Q: The target is a cytidyltransferase-like domain-containing protein from candidate phyla bacteria.

Target sequence: MRVLIFGTFDRLHPGHRFVLDEAQKRGDLTVVVARDRTVQRCKGKLPAQSEDERKSAVSQMMPTAQVILGDTDDYLRPVRELAPELILLGYDQTLPKGVRMEDLPCPFERLPAFHPERFKSSLQGCG

Starting minibinder sequence: SEEERIRAAAEEIVVKLEQKENEYSLRYHELKREGSSGRELGIYANALRRAERARIRVIERYLQ

Computed backbone of the complex, before any changes:
């Protein structure tokens, strides 16, 4: 089963590992790493690491997963190109404005939080 | 403490709402593949949106 997850994955920590491990249990994982411009538009600031650094870090952490960079202007381009059978969302992740969850071409599953206290930190804006 | 109990209860509610969102998304796409009517699809799309809004409200009110 082809599965796809999106994320920024800046400064990888155990929460990222937990989410990626859960995602890999669901099937053949593709990780879409947000580009710097996407993060800047969404959060108003650049990540601590460049998109290439973040992509490399995820690839090293998840050697059996496919890791790609997202599309700055079209959130759903990787979805259409990969044709995943399941889209995974982190507990605090939101879709871009104008994209509803029922508009996805396949089911989604929201993954559990790594730690109860993550809910306090998860309120930091868009996903 | 009372604050800790409220927070734990809110976290449980969030988990249940996440599970509902996952269930409704799965049902929606199953029905869509089976050729179900727009009315039937709308039931699950609306239920999904309601669960999502409820989850966000709980997070904003109790888990900030």
């Amino acid at each position: 089963m082809r599965v796809l997850i999106f994320g920024t994955f800046d400064r990888l920590h155990p929460g990222h590992r937990f989410v990626l491990d859960e995602a890999q249990k669901r099937g053949d994982l593709t990780v879409v790493v947000a580009r710097d411009r996407t993060v800047q538009r969404c959060k108003g600031k650049l990540p601590a690491q460049s998109e290439d650094e973040r992509k490399s870090a995820v690839s090293q952490m998840m050697p059996t997963a496919q890791v790609i960079l997202g599309d700055t202007d079209d959130y759903l381009r990787p979805v259409r190109e990969l044709a995943p059978e399941l889209i995974l969302l982190g507990y605090d992740q939101t879709l871009p404005k104008g994209v509803r969850m029922e508009d996805l071409p396949c089911p989604f599953e929201r993954l559990p939080a790594f730690h109860p206290e993550r809910f306090k930190s998860s309120l930091q804006g868009c996903g | 403490s009372e604050e800790e109990r409220i927070r734990a209860a809110a976290e449980e509610i969030v988990v249940k709402l996440e599970q509902k969102e996952n269930e409704y998304s799965l049902r929606y796409h199953e029905l869509k593949r089976e050729g179900s009517s727009g009315r039937e699809l709308g039931i699950y799309a609306n239920a999904l949106r309601r669960a999502e809004r409820a989850r966000i409200r709980v997070i904003e009110r109790y888990l900030q």

A: The structures and outcomes here are all computed predictions, with no binding measurements behind them.

Q: The first design is N22E/E52H. Binder N22 touches target E109 and hydrogen-bonds to the R110 backbone, while binder E52 only grazes target M101. Is predicted binding lower or higher afterwards?

A: Much lower, so the starting design remains the current lead. The variant cannot be placed reliably on the target, which leaves no new contacts to interpret, and this design cannot separate the two edits.

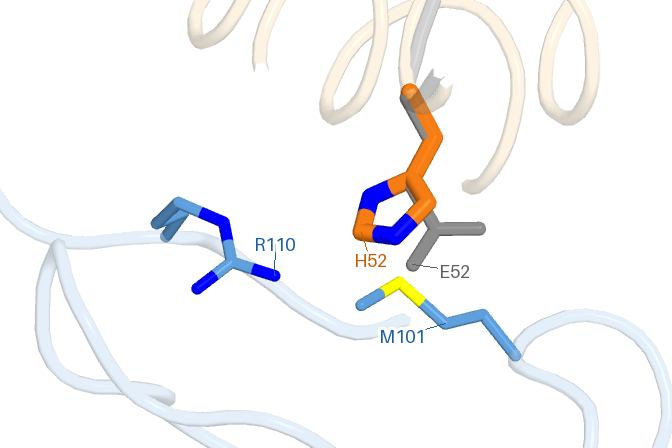
E52H near target M101 and R110, overlaid on the starting pose, with the old side chain gray, the new one orange and target residues blue. Dashes in these pictures mark polar contacts in a single prediction; the text follows the consensus of the predictions, so the two can differ.

Q: On the binder's first helix, Y28 rests against target E102. Does Y28D improve, impair or maintain binding?

A: It likely impairs it, and no dependable bound arrangement emerges. Aspartate removes a broad ring and brings a negative charge toward a target glutamate, either of which could hurt.

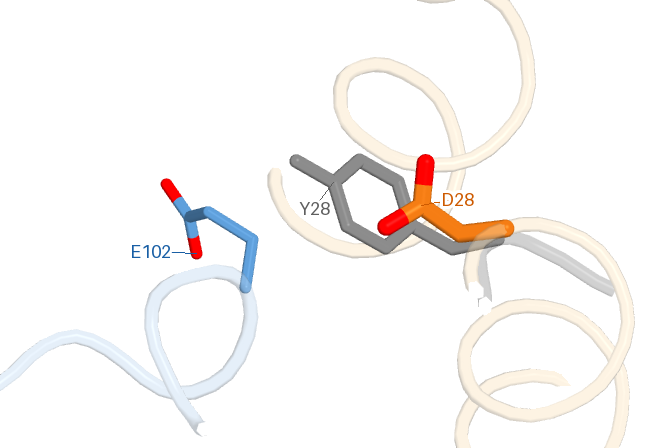
Y28D beside target E102.

Q: On the second helix, binder R49 forms a salt bridge with target E102 but sits near the positive R100. What does R49H do to complex formation?

A: It is predicted to leave it essentially unaffected. Histidine touches both target residues and hydrogen-bonds to E102. Losing the salt bridge may be offset by less repulsion from R100.

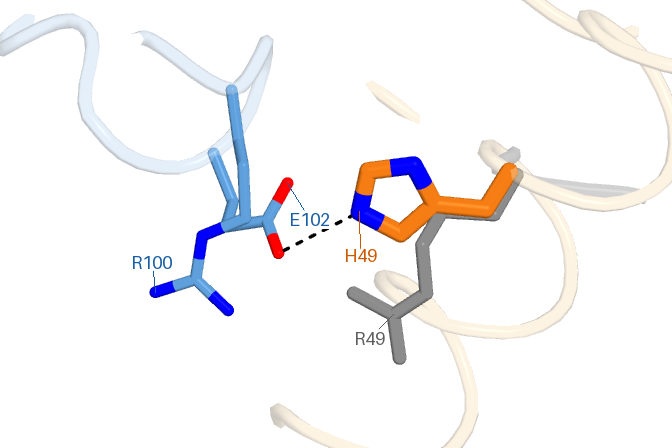
R49H with target R100 and E102.

Q: Binder L48 lies against target M101 and F108. Is L48M likely to strengthen binding?

A: No, it is predicted to be neutral. Methionine keeps both partners and reaches target E102 too, but one medium-sized hydrophobic side chain seems to serve about as well as the other.

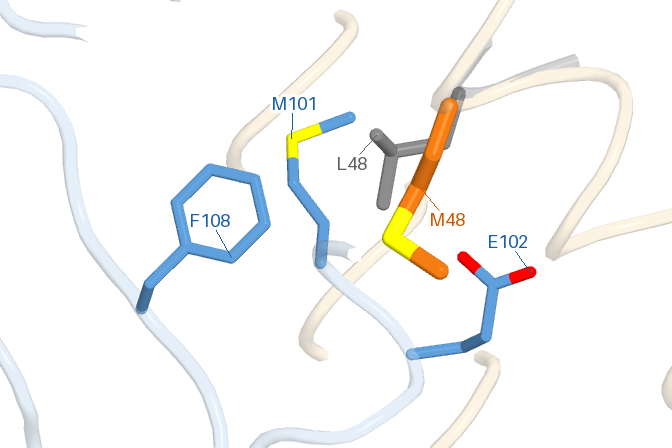
L48M with target M101, E102 and F108.

Q: L48Q puts a polar side chain at that same contact with target M101 and F108. How does it stack up against the current lead?

A: Ahead of it in predicted binding, so L48Q is carried forward. Glutamine keeps both contacts, and binder S25 now touches target M101. A slim chain with a polar tip may suit this spot, though no new hydrogen bond appears to explain the gain.

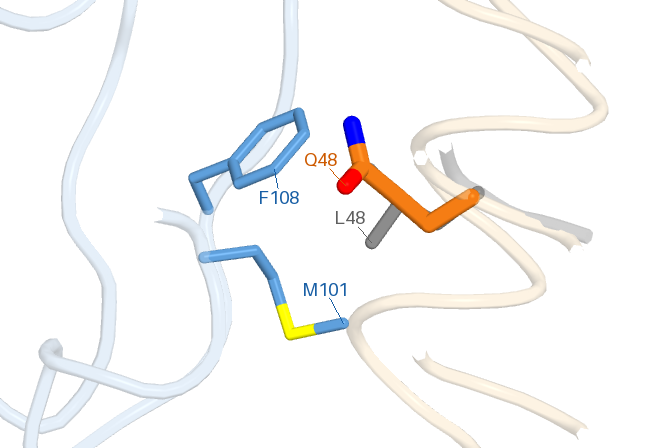
L48Q with target M101 and F108.

Q: Next is E18S/Y28W. Binder E18 touches target R110, and binder Y28 now lies against target M101 and E102. Is binding expected to be lower or higher?

A: Much higher, and both edits join L48Q in the current lead. Each new residue keeps its predecessor's partners. Binder R7 and A45 gain contacts with target E117 and E102 respectively, while binder E11 comes near the like-charged E117. The larger tryptophan ring may cover its patch better, but the credit belongs to the pair, since neither edit is tested alone.

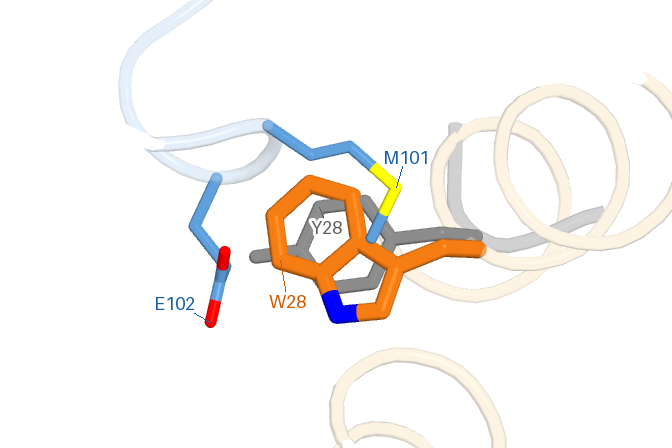
Y28W against target M101 and E102.

Q: Binder Y44 has no consistent contact with the target. Would Y44F improve, impair or maintain binding?

A: It likely maintains it, and the current lead stands. Phenylalanine makes no lasting contact either, so the tyrosine hydroxyl probably contributes little to the interface.

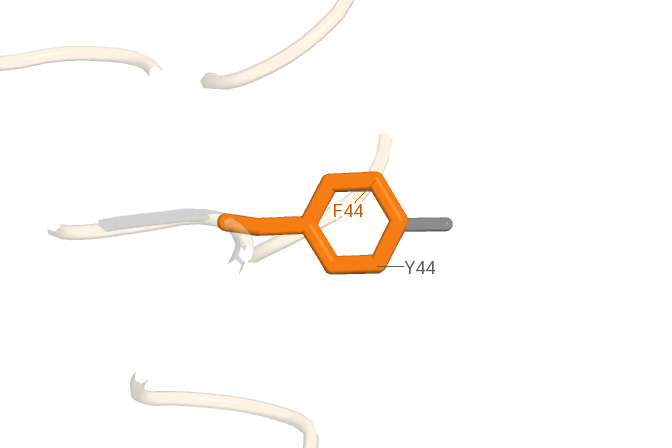
Y44F, with no target residue near enough to draw.

Q: Now comes N22E alone. In the current lead, N22 touches target E109 and R110 and hydrogen-bonds to the R110 backbone. What is the outlook for complex formation?

A: It is predicted to be strongly disfavoured. Glutamate keeps the backbone bond and the E109 contact but no longer nestles against R110, and binder S25, L26 and A45 each lose a contact. A negative charge beside target E109 is the probable problem. That could also account for the N22E/E52H result, although the effect of E52H remains unknown.

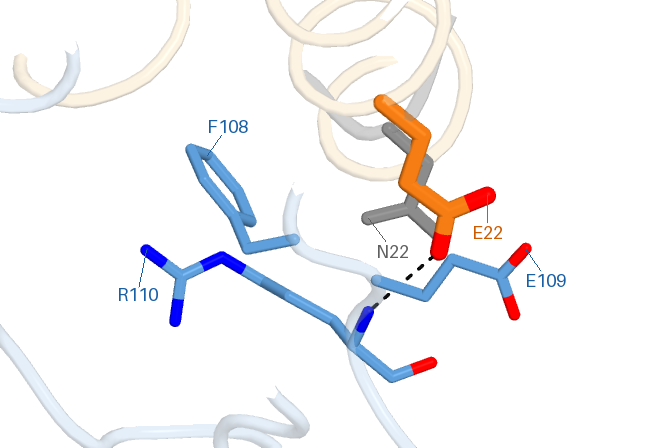
N22E with target F108, E109 and R110.

Q: Binder H29 touches target M101, C106 and P107, and hydrogen-bonds to the backbone of L104 and C106. Is H29F likely to strengthen binding?

A: No, the prediction is neutral, and histidine stays. Phenylalanine gives up the hydrogen bonds and lies along target L104, P105, C106 and P107, while binder L26 loses touch with P107. Nonpolar contact with this proline-rich loop may make up for the lost bonds.

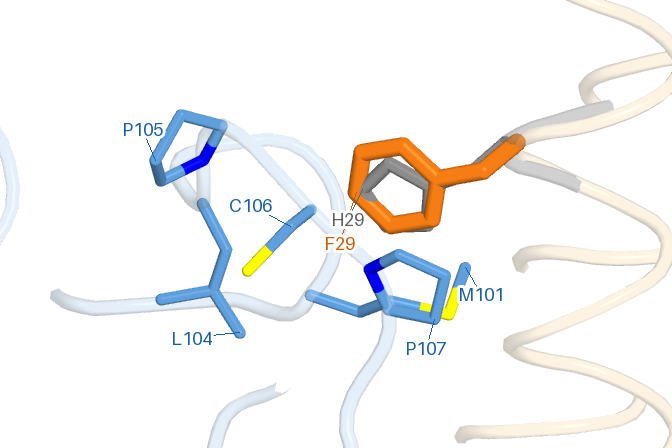
H29F with target M101 and the loop from L104 to P107.

Q: H29F/R55K pairs that edit with a change at binder R55, which hydrogen-bonds to the target's Y91 backbone and leans on the like-charged R110. How does this design compare with the current lead?

A: Roughly level in the prediction, so neither edit is kept. F29 covers the loop as before, and lysine retains the Y91 bond while remaining near R110. Binder E52 gains a salt bridge with target R110, whereas binder R7 and A45 lose contacts. These changes may cancel.

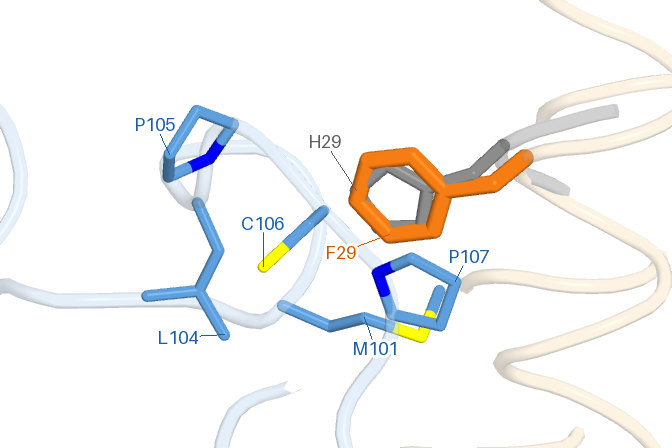
H29F in the paired design, with target M101 and L104 through P107.

Q: Binder L26 sits against target P107. Is predicted binding lower or higher after L26R?

A: Neither; it is essentially the same. Arginine only brushes P107, which suggests that the leucine contact is a minor one.

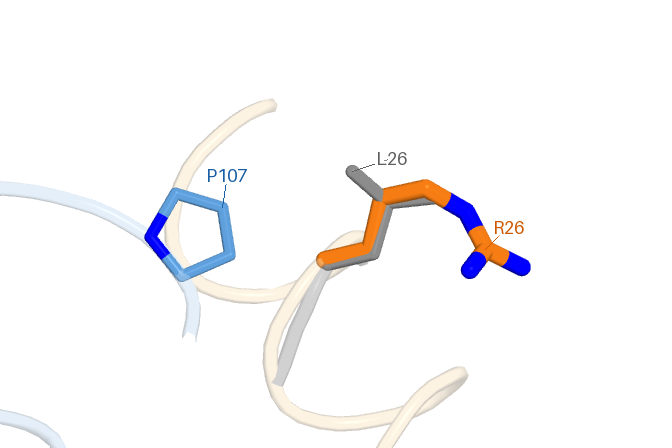
L26R beside target P107.

Q: Binder Q48 contacts target M101 and F108. Should Q48Y improve, impair or maintain binding?

A: It is expected to impair it severely. Tyrosine touches the same pair, but binder S25 loses target M101, and binder R55 and I59 lose their hold on target Y91. The ring may be too bulky here, shifting the second helix and disturbing contacts further along it.

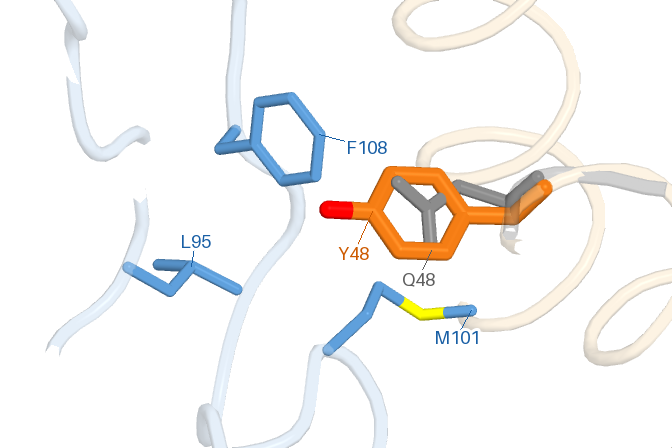
Q48Y with target L95, M101 and F108.

Q: And Q48M, at the same contact with target M101 and F108: what happens to complex formation?

A: It is predicted to be disfavoured. Methionine keeps both partners, but binder S25 and W28 lose target M101, and binder N22 rests less closely on target R110. This agrees with methionine matching leucine earlier, and suggests that glutamine's amide offers something beyond filling space.

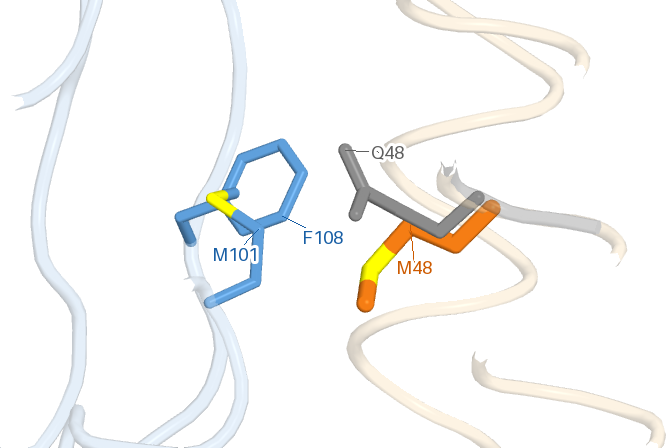
Q48M with target M101 and F108.

Q: Binder E11 sits close to target E117, another negative charge. Is E11Y likely to strengthen binding?

A: Yes, it is predicted to, and E11Y joins the current lead. Tyrosine lies against target Y91, A113 and P116 and hydrogen-bonds to the A113 backbone. Binder E4 gains a salt bridge with target R118, and binder R7 bonds to the target backbone at P116 and E117, although binder N22 and S25 each shed a contact. The gain probably combines relief of repulsion with a new aromatic anchor.

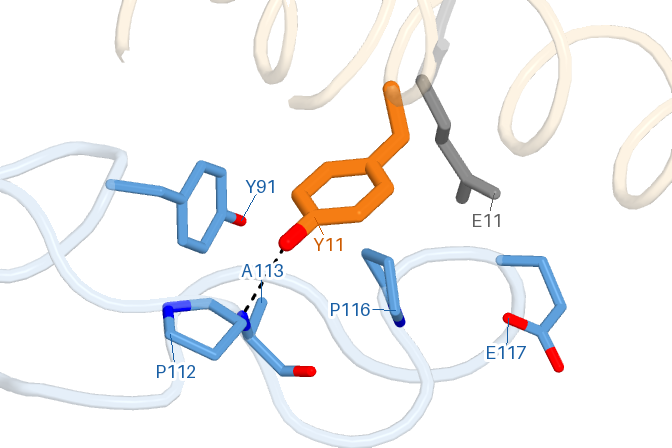
E11Y among target Y91, P112, A113, P116 and E117.

Q: Q48A shortens the binder side chain that touches target M101 and F108. Where does it stand against the current lead?

A: Behind it in predicted binding. Alanine touches M101 but no longer reaches F108. Binder S25 regains target M101 as binder H29 loses it. A methyl group seems too short to span this patch.

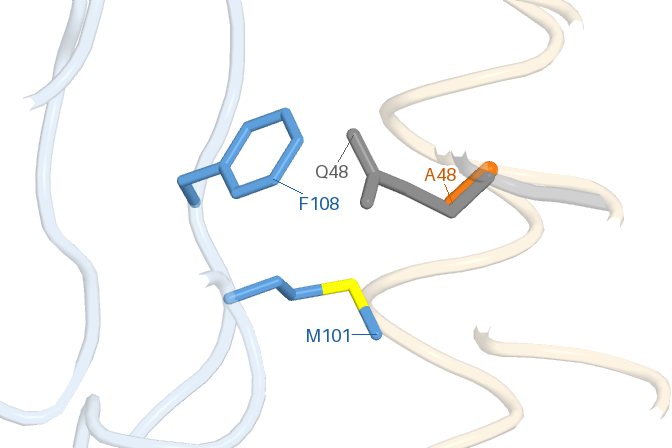
Q48A with target M101 and F108.

Q: Binder E4 touches target E117 and makes that salt bridge with R118. Is binding lower or higher after E4A?

A: Neither; it is computed to be about the same, and E4 stays. Alanine has no persistent contact, and binder R7 loses a bond to the target's F119 backbone. A salt bridge near the end of a helix may be too exposed to water to add much.

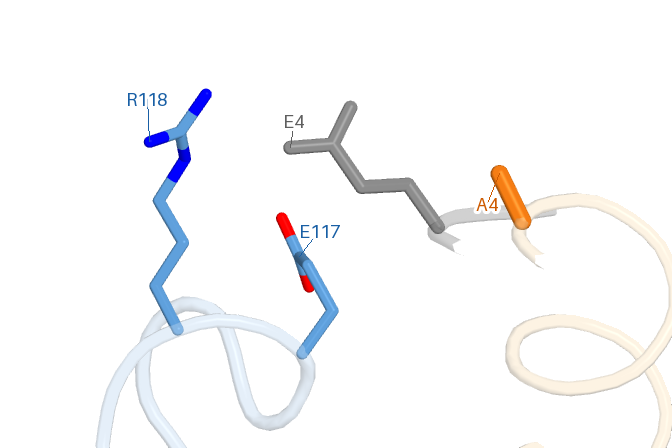
E4A with target E117 and R118.

Q: Next is S25M/H29R. Binder S25 touches target F108 and hydrogen-bonds to its backbone. Binder H29 touches target M101, C106 and P107 and bonds to the L104 and C106 backbone. Does the pair improve, impair or maintain binding?

A: It likely impairs it. Methionine touches target M101, P107 and F108 but lacks serine's hydrogen bond. Arginine bonds to the target backbone at L104 and P105 and touches C106 and P107. Binder V14, E21 and N22 each lose a contact, so the longer side chains may be nudging the first helix out of place. Neither edit can be blamed individually.

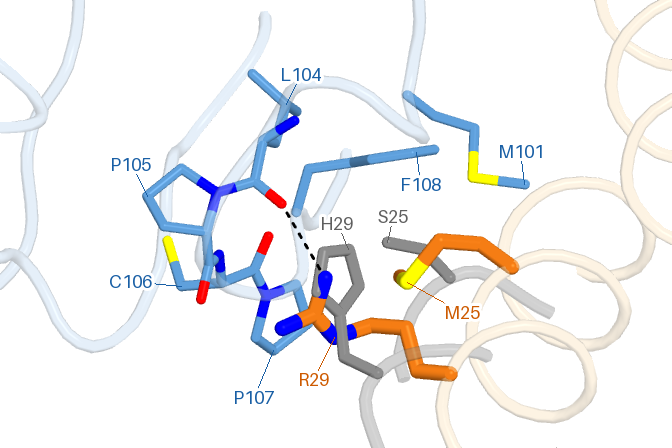
S25M/H29R with target M101 and L104 through F108.

Q: Binder R7 touches target E117 and hydrogen-bonds to the backbone of P116, E117 and F119. How would R7M affect complex formation?

A: It is predicted to make little difference, so R7 stays. Methionine keeps the E117 contact, but the hydrogen bonds disappear, along with the salt bridge from binder E4 to target R118. As with E4A, the polar contacts at this end appear dispensable.

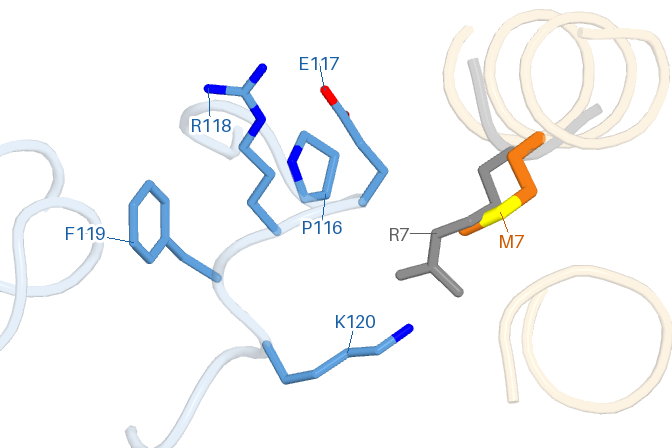
R7M beside target P116 through K120.

Q: H29W replaces the binder histidine that touches target M101, C106 and P107 and bonds to the L104 and C106 backbone. Is it likely to strengthen binding?

A: No, it is expected to weaken it. Tryptophan touches target P105, C106 and P107 and keeps the C106 bond, but loses M101 and the L104 bond. Binder E4 and R7 also lose polar contacts far away. Since phenylalanine is tolerated, the double ring may simply be too large.

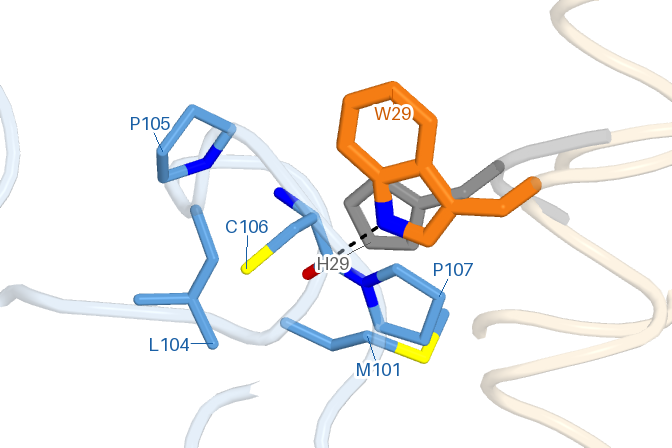
H29W with target M101 and L104 through P107.

Q: Which design comes out best overall?

A: The one carrying E11Y/E18S/Y28W/L48Q. It is predicted to bind far better than the starting design, with a confidently modelled interface.

Final sequence: SEEERIRAAAYEIVVKLSQKENEYSLRWHELKREGSSGRELGIYANAQRRAERARIRVIERYLQ

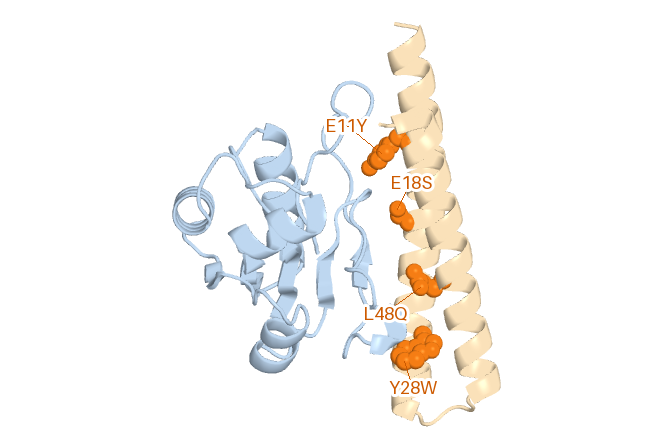
The whole final complex, with the target pale blue, the binder pale orange and side chains that differ from the start as orange spheres.

Q: What does this target want from a binder?

A: The predictions favor a helix laid along the target's F108 to R110 strand and its flanking loops. Small, neutral polar side chains at binder positions 22 and 25 hydrogen-bond to the strand's backbone, and binder E21 pairs with target R110. On one side, they favor tyrosine at 11 against target Y91, A113 and P116. On the other, they favor an aromatic ring at 28 over target M101 and E102, with the best result from tryptophan together with serine at 18. Position 29 takes a single ring, histidine or phenylalanine, against the target's proline-rich loop.

On the second helix, glutamine at 48 is preferred against target M101 and F108, ahead of leucine, methionine, alanine and especially tyrosine. Binder positions 4, 7, 26, 44 and 49 tolerate the edits tried, as does 55 alongside H29F.

The predictions argue against acidic side chains at binder positions 11, 22 and 28, which face target E117, E109 and E102 respectively. They also argue against oversized rings at 29 and 48, and against lengthening 25 and 29 together, all of which keep local contacts while costing others elsewhere.